The binder covers a patch of glycerol dehydratase from Geosporobacter made up of short stretches of strand, part of a helix and the neighbouring loops. Oily and aromatic side chains lie there among positively charged ones. Every structure and binding outcome described here is computed, and nothing has been measured.

Target sequence: MAINAKITKPHINVFYHKGSIIAESFNHVIWGIEEEGIPYVIEGKQEETALELACLGAESSNLGVGIGIGKDGLLILHYNKLQKDHPLFRIKLKDSAETLRKIGANAARLVKGIPFKAI

Starting binder, a helical minibinder of 67 residues: PSPEERKEWMRSLLQALLKIFIEENGLSEKDVKKAEKFLEKMEKTLGKDPDKQIEEFIKFMDKIKNQ

The predicted pose of the binder on its target:
């Protein structure tokens, strides 16, 4: 068994503002990713805005895909081949469970190269 | 994915990108039509060079934003 190996499998990053966002609040996003079958990592961060978190997530993802959930409950899906001021999708955590699930699915579909669900 | 699937993916991606750009910048109907026409011109070659086509579309949108 590998010891001290940090195994970084290609994955989507889901970064949220630690302290104001509870991970359970975006469970439907995660379930959307899982339904499409792409690996993901969830991590609480110090950054406050959805855009910063999504960009950081996309930049540090080998798949180039990041979801950021900001202090104010804004959620952004970003693709690292886009410029940082050009997010791909933006929703709010208070949006419907269906909308949350769709954006998670779309993060995975971005990786898979298949058309997005309408949001 | 097939060539048709890549084309559909690219169309879906650029349409999503345009939708949020329109919303963020409050584009006029005239500017929306300009962007839609630009996408129509890209349709013939869509998916052949995704990275270049993404870059070209973003540059076009930024040009609209800065007019």
């Amino acid at each position: 068994m590998a010891i001290n190996a940090k195994i970084t499998k290609p994955h989507i990053n889901v970064f949220y503002h630690k302290g104001s966002i509870i991970a359970e609040s975006f469970n439907h996003v995660i379930w959307g990713i899982e339904e499409e079958g792409i690996p993901y990592v969830i991590e609480g961060k110090q950054e406050e805005t959805a855009l910063e978190l999504a960009c950081l997530g996309a930049e540090s993802s080998n798949l180039g895909v990041g979801i950021g959930i900001g202090k104010d409950g804004l959620l952004i899906l970003h693709y690292n081949k886009l410029q940082k001021d050009h997010p791909l999708f933006r929703i709010k955590l208070k949006d419907s469970a269906e909308t949350l699930r769709k954006i998670g699915a779309n993060a995975a579909r971005l990786v898979k190269g298949i058309p997005f669900k309408a949001i | 994915p097939s060539p048709e699937e890549r084309k559909e993916w690219m169309r879906s991606l650029l349409q999503a990108l345009l939708k949020i750009f329109i919303e963020e910048n409050g584009l006029s109907e005239k500017d929306v039509k300009k962007a839609e026409k630009f996408l129509e011109k890209m349709e013939k070659t869509l998916g052949k060079d995704p990275d270049k086509q993404i870059e070209e579309f973003i540059k076009f949108m930024d040009k609209i934003k800065n007019q």

The binder lays helix 1 across the patch, with helix 3 at one edge. All mutations are in the binder. Each mutant is built from and compared with the template, meaning the best design so far, beginning with the starting sequence.

What do W9→Y and S12→F do together in helix 1?

Result: The mutant comes out far behind in the prediction. In the template, W9 rests against target Y79, L110, G113 and I114, while S12 touches target P115 and hydrogen-bonds to the backbone of F116. The mutant has no reliable pose. Phenylalanine cannot make serine's side-chain bond and needs much more room, but either mutation could be responsible.

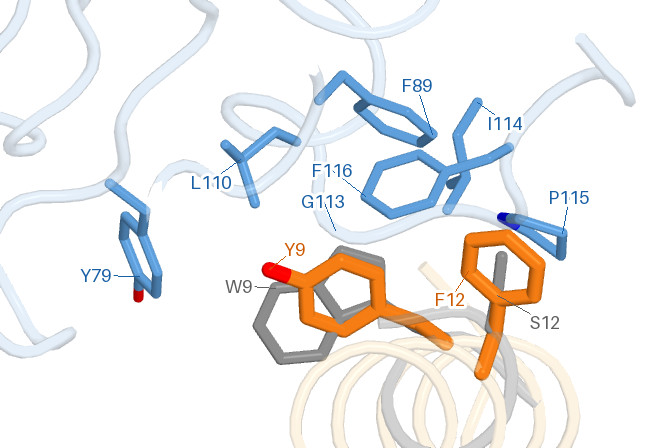
W9→Y and S12→F near target Y79, L110, P115 and F116, with old side chains in gray, new ones in orange and target residues in blue. Throughout, dashed lines are the polar contacts of just the one model drawn; the text goes by what most predictions agree on, which may be fewer bonds.

How does the binder fare with A16→L and I20→T?

Result: The prediction puts it far behind. Leucine at 16 keeps alanine's contacts with target F89 and F116 but loses L88. Threonine at 20 hydrogen-bonds to the target L88 backbone and touches that residue, giving up isoleucine's contacts with P87, F89 and R90. Binder S12 gains packing on target F116. The larger leucine may shift the helix, though the pair cannot establish that.

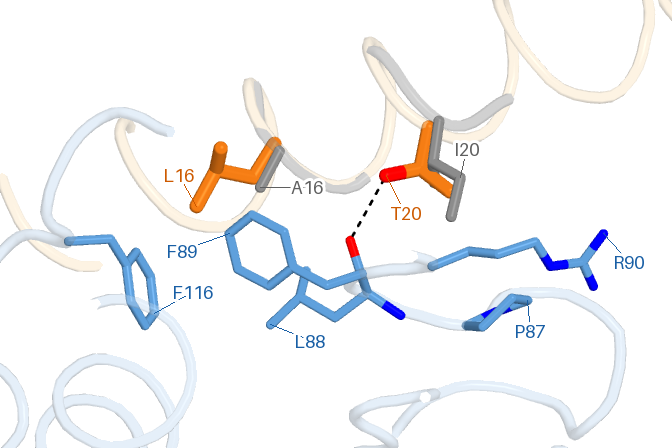
I20→T and A16→L beside target P87, L88, F89, R90 and F116.

What about P50→L, in helix 3?

Result: This mutant falls behind in the prediction. Neither side chain steadily touches the target, but the neighbouring binder D51 stops packing against target K81. Proline restricts the backbone, so it may help position this end of the helix.

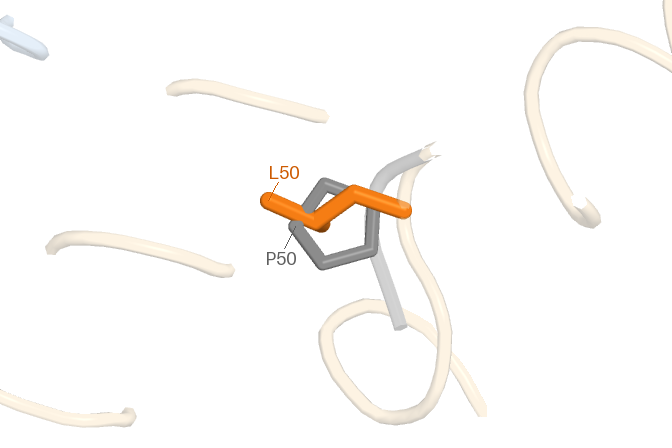
P50→L, with no target residue close enough to be drawn.

What follows from combining A16→R, E24→D and D51→N?

Result: The combination lands far behind in the prediction. R16 keeps alanine's partners and adds a hydrogen bond to the target L88 backbone. The shorter D24 keeps the salt bridge to target R90 without the packing, whereas neutral N51 keeps the packing on target K81 without the salt bridge. Binder K19 loses its bond to target I119, and binder I20 leaves target F89 and R90. The new bond apparently cannot offset these losses.

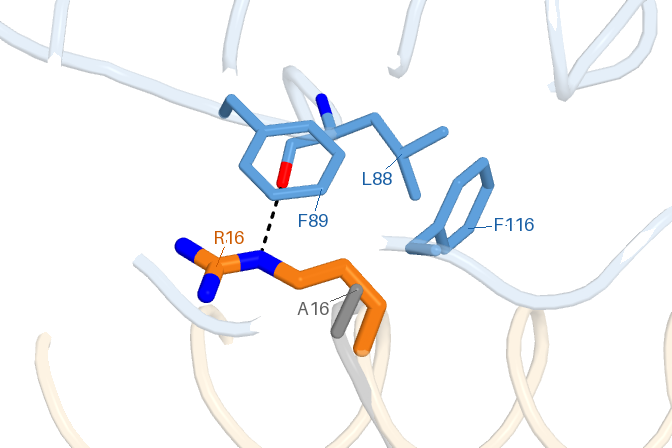
A16→R beside target L88, F89 and F116.

Suppose the mutations are S12→L and F21→L?

Result: The mutant comes out far behind, with no dependable predicted pose. Leucine lacks the hydroxyl that lets S12 bond to the target F116 backbone, and it lacks the ring that F21 sets against target H86. Either loss could matter.

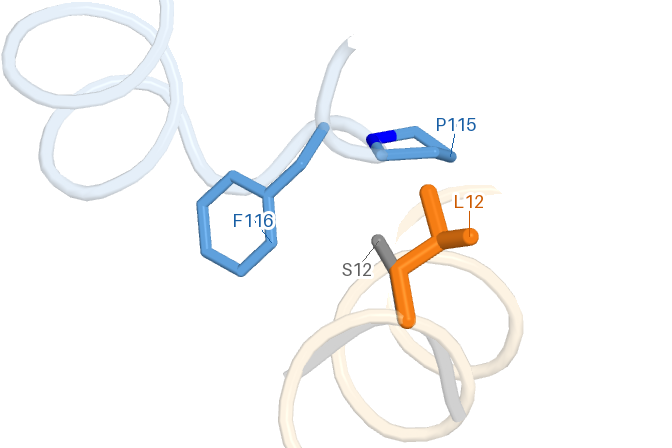
S12→L near target P115 and F116, with the mutant laid onto the template's pose.

What happens with L13→H and L17→I?

Result: In the prediction, this pair trails far behind. Template L13 nestles against target L88 and F116, and L17 against target L82 and H86. The mutant's placement is too uncertain to read contacts. A polar histidine is plausibly a poor match for the oily partners of position 13, although it is not tested alone.

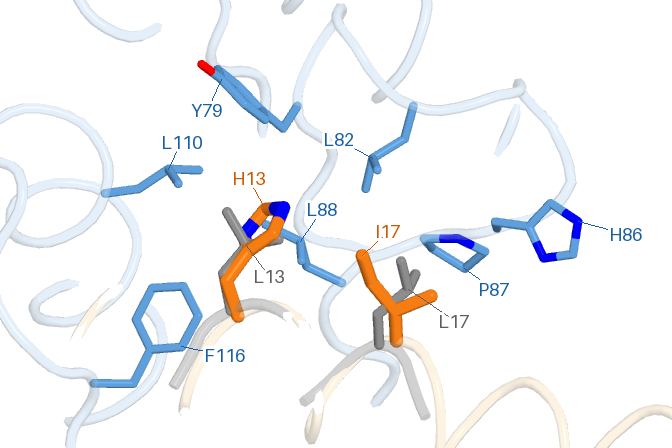
L13→H and L17→I among target L82, H86, L88 and F116.

How do S12→D, A16→V and D62→V act together?

Result: They leave the mutant far behind in the prediction, without a settled pose. Aspartate puts a charge where serine meets the target F116 backbone, and valine adds branching where alanine fits against target L88, F89 and F116. In helix 3, V62 removes a like charge near target D85 but cannot make the hydrogen bond to H86. Their separate effects are unknown.

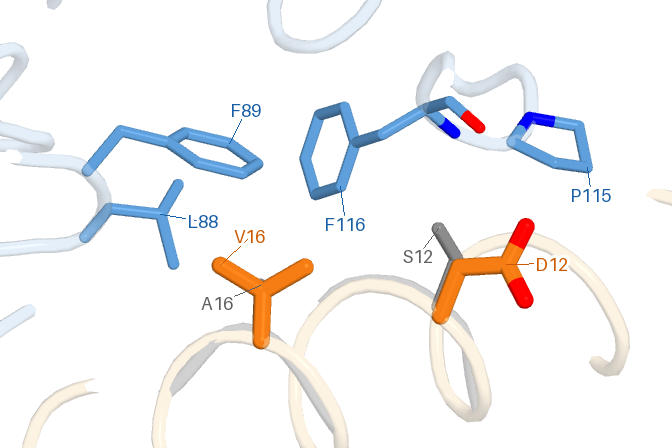
A16→V and S12→D near target L88, F89, P115 and F116, with the mutant laid onto the template's pose.

Where do E8→N, S12→P and K19→Y take the design?

Result: It comes out far behind, and the prediction cannot place it with confidence. E8 only grazes target P115, but S12 and K19 bond to the target backbone at F116 and I119. Both bonding side chains are replaced, and proline also tends to disrupt a helix.

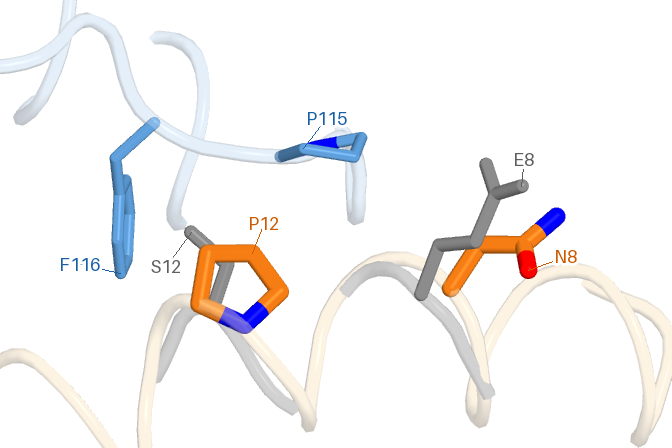
S12→P and E8→N near target P115 and F116, with the mutant laid onto the template's pose.

What is the effect of W9→L with K19→I?

Result: The predicted standing is far behind the template. No trustworthy pose emerges. Leucine offers less surface than tryptophan to the area around target L110 and I114, and isoleucine has no side-chain donor for the target I119 backbone, so both mutations are suspects.

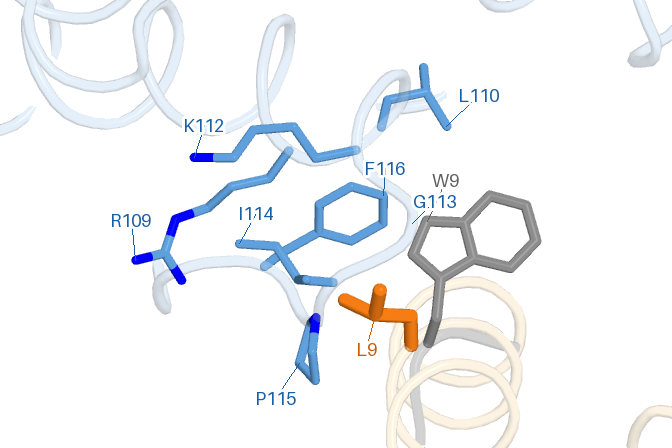
W9→L near target L110, G113, I114 and F116, with the mutant laid onto the template's pose.

And tyrosine at two positions, I20→Y and E24→Y?

Result: This mutant finishes far behind in the prediction. Template I20 lies along target P87 to R90, and E24 pairs with R90's charge. The large rings may crowd this stretch, but with no reliable pose that remains a guess.

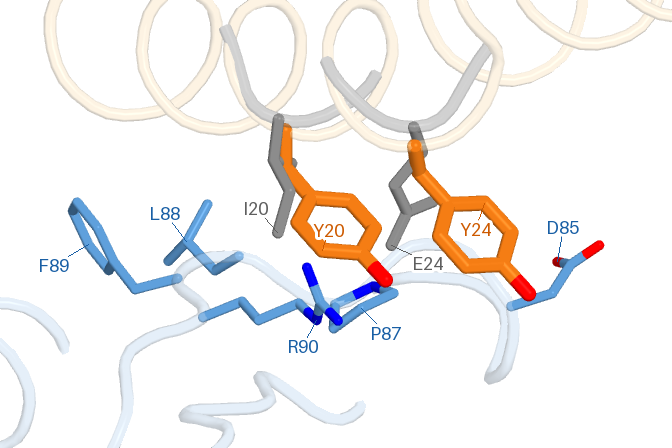
I20→Y and E24→Y beside target P87, L88, F89 and R90.

What does W9→F do alone?

Result: The mutant comes out ahead in the prediction. Phenylalanine keeps tryptophan's contacts with target L110, G113 and I114, and trades Y79 for F116. A compact, wholly nonpolar ring seems to fit this hydrophobic spot better. The template now carries F9.

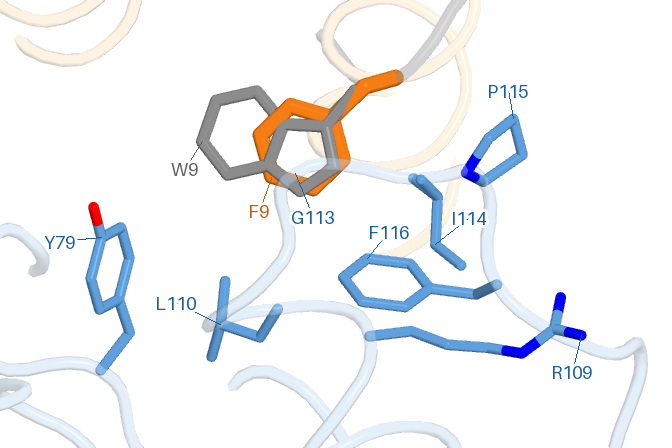
W9→F among target Y79, L110, G113, I114 and F116.

How does the charge reversal D51→R fare?

Result: It comes out behind in the prediction. Aspartate packs against target K81 and forms a salt bridge with it, whereas arginine brings a positive charge close to that lysine. Binder I58 also loses touch with target Q83. Repulsion in place of attraction is the likely explanation.

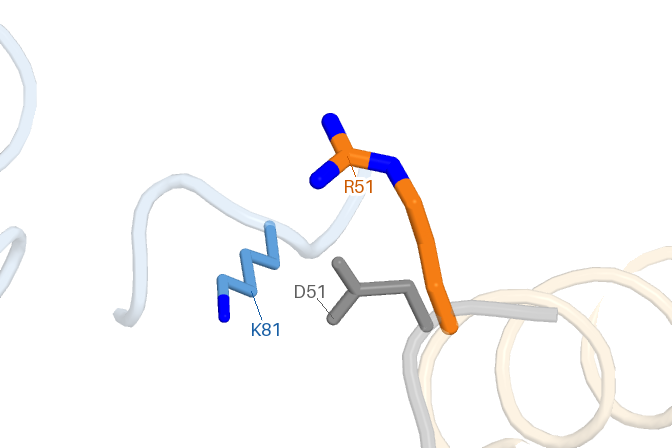
D51→R next to target K81.

What comes of P1→K together with K59→E?

Result: The prediction places this mutant ahead. Proline at the binder's tip has no steady target contact, but lysine hydrogen-bonds to the target K112 backbone and lies against G113. Position 59, in helix 3, makes no lasting contact before or after. The added reach of K1 is a plausible cause, though E59 could contribute indirectly. Both join the template.

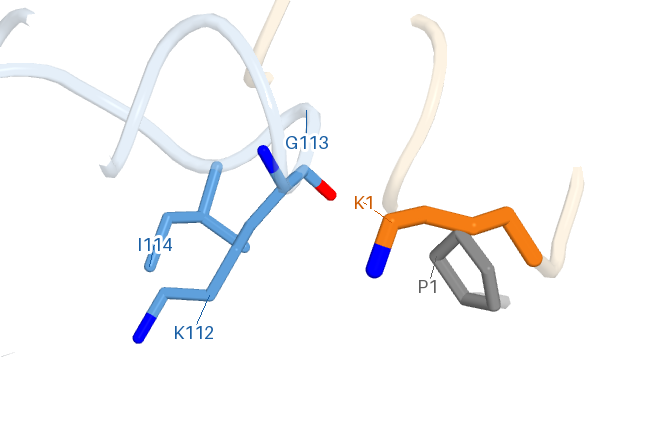
P1→K beside target K112, G113 and I114.

How about I20→T, E23→D and E24→I?

Result: Together they come out ahead in the prediction. T20 gives up target R90, keeps P87, L88 and F89, and hydrogen-bonds to the L88 backbone. I24 forgoes the salt bridge but packs against target P87 as well as R90. D23 just brushes R90, where E23 had no steady contact. Threonine and isoleucine may divide the polar and oily work well, and the earlier setback with I20→T evidently depended on its context. All three mutations enter the template.

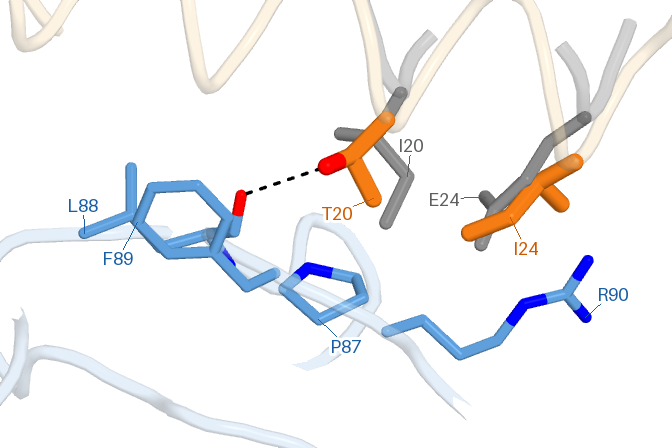
I20→T and E24→I along target P87, L88, F89 and R90.

What happens on making K1→L, F9→L and D51→E?

Result: The mutant drops behind in the prediction. L1 loses the bond to target K112 and scarcely reaches G113. L9 holds target G113 and I114 but lets go of L110 and F116. E51, despite its negative charge, no longer engages target K81. Elsewhere, binder A16 and L17 gain target L88 as binder L13 loses it, and binder I58 leaves target L82. All three mutated sites lose contacts, so none can be singled out.

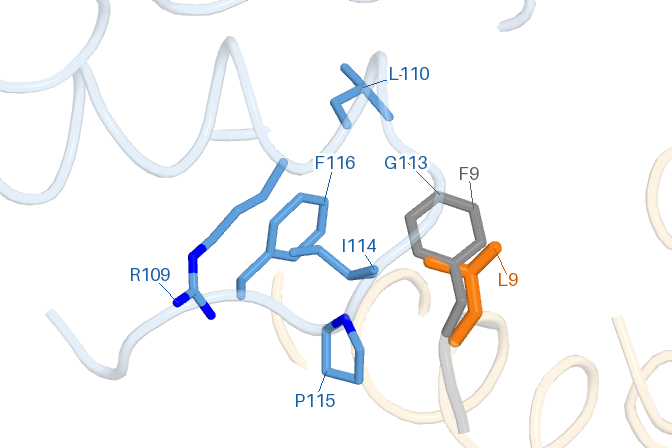
F9→L near target L110, G113, I114 and F116.

What does L17→I do by itself?

Result: It comes out about level in the prediction. Isoleucine keeps target L82 and loses H86, while binder D62 sits near the like-charged target D85. This site appears to tolerate a differently branched hydrophobic residue, which points toward L13→H as the problem in the earlier pair, though the template has since changed. L17 stays.

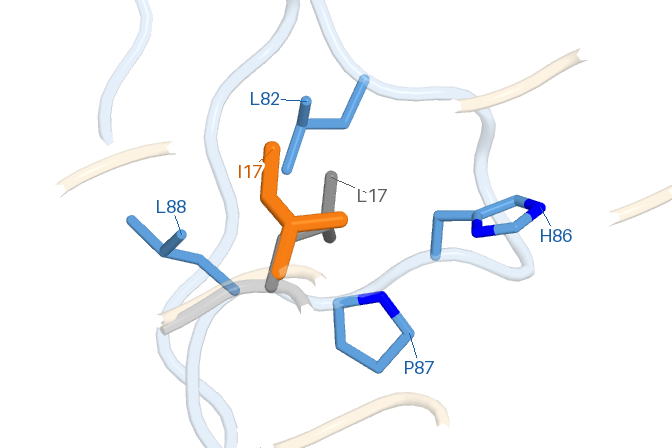
L17→I near target L82, H86, P87 and L88.

What if L17→K is paired with D23→W?

Result: The pair comes out far behind in the prediction. K17 still touches target L82 and H86 and adds a hydrogen bond to the P87 backbone. W23, like aspartate, only skims target R90, and binder L13 gains target Y79. These contacts do not explain the drop. Partly burying a lysine or exposing a tryptophan may be costly.

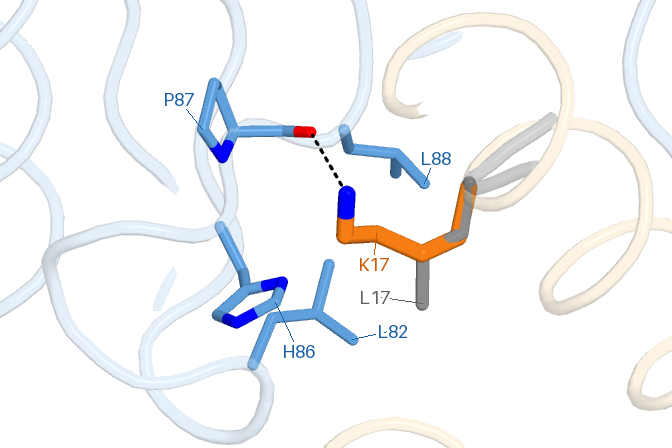
L17→K near target L82, H86, P87 and L88.

How do A16→Q, T20→E and D62→Y combine?

Result: The prediction ranks this mutant behind. Q16 adds packing and a backbone hydrogen bond at target L88. E20 gains a salt bridge to target R90 and keeps F89, but abandons P87 and L88, including threonine's hydrogen bond. Y62 hardly touches target D85 and H86, losing the bond to H86, which binder I58 also leaves. The losses around target H86 and P87 may outweigh the new polar contacts.

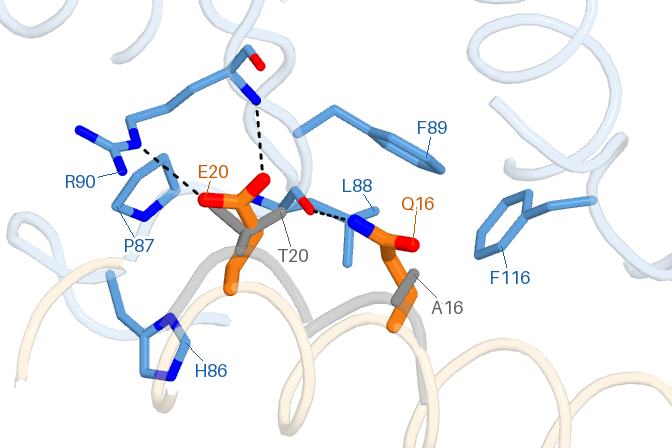
T20→E and A16→Q beside target P87, L88, F89, R90 and F116.

What is the effect of I58→M in helix 3?

Result: Mutant and template are roughly even in the prediction. Methionine covers the same target L82, Q83 and H86 as isoleucine. Binder L17 gains target L88 and binder M61 gains target H86, while binder D62 lies near the negative target D85. Either hydrophobic side chain seems to serve, and I58 stays.

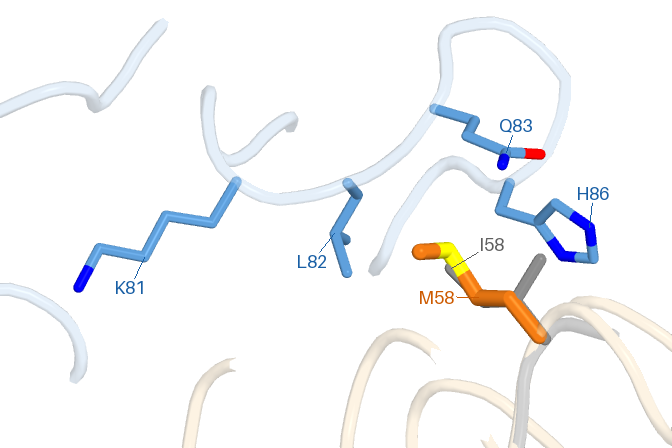
I58→M beside target K81, L82, Q83 and H86.

The best design overall carries P1→K, W9→F, I20→T, E23→D, E24→I and K59→E. It comes out far ahead of the starting binder in the prediction, with a confidently modelled interface.

Final sequence: KSPEERKEFMRSLLQALLKTFIDINGLSEKDVKKAEKFLEKMEKTLGKDPDKQIEEFIEFMDKIKNQ

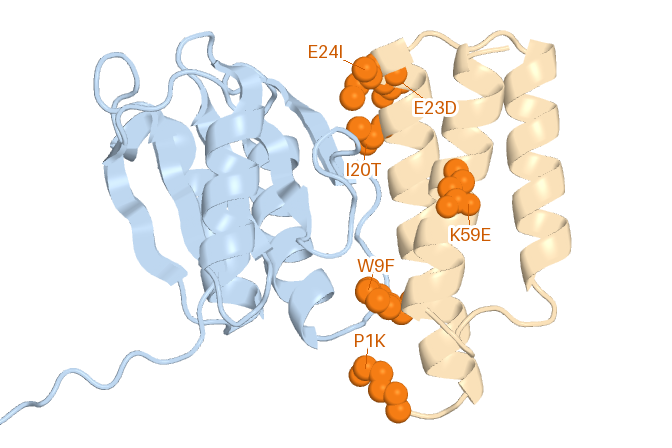
The whole final complex, with the target in pale blue, the binder in pale orange and the side chains that differ from the start as orange spheres.

For this target, the predictions favor a hydrophobic face on binder helix 1. Phenylalanine at 9 meets target L110, G113, I114 and F116. Leucine at 13 covers target L88 and F116, leucine or isoleucine at 17 meets target L82, and F21 rests on target H86. Small side chains appear to suit 12 and 16: every mutant replacing S12 or A16 falls behind, though always with other mutations present.

Around that face, the favored design hydrogen-bonds to the target backbone, with binder K1 reaching K112, S12 reaching F116, K19 reaching I119 and T20 reaching L88. T20 is favored in company with D23 and I24, the latter packing on target P87 and R90. In helix 3, the predictions support proline at 50, aspartate at 51 facing target K81, and isoleucine or methionine at 58 against target L82, Q83 and H86, with D62 retained to bond to H86.

The clearest things to avoid are a positive charge opposite target K81 and leucine in place of binder P50. Combined mutations also caution against bulk at 12 and 16, paired tyrosines at 20 and 24, and polar or charged residues at 13 and 17. An extra hydrogen bond or salt bridge does not ensure better predicted binding, especially when nearby packing is lost.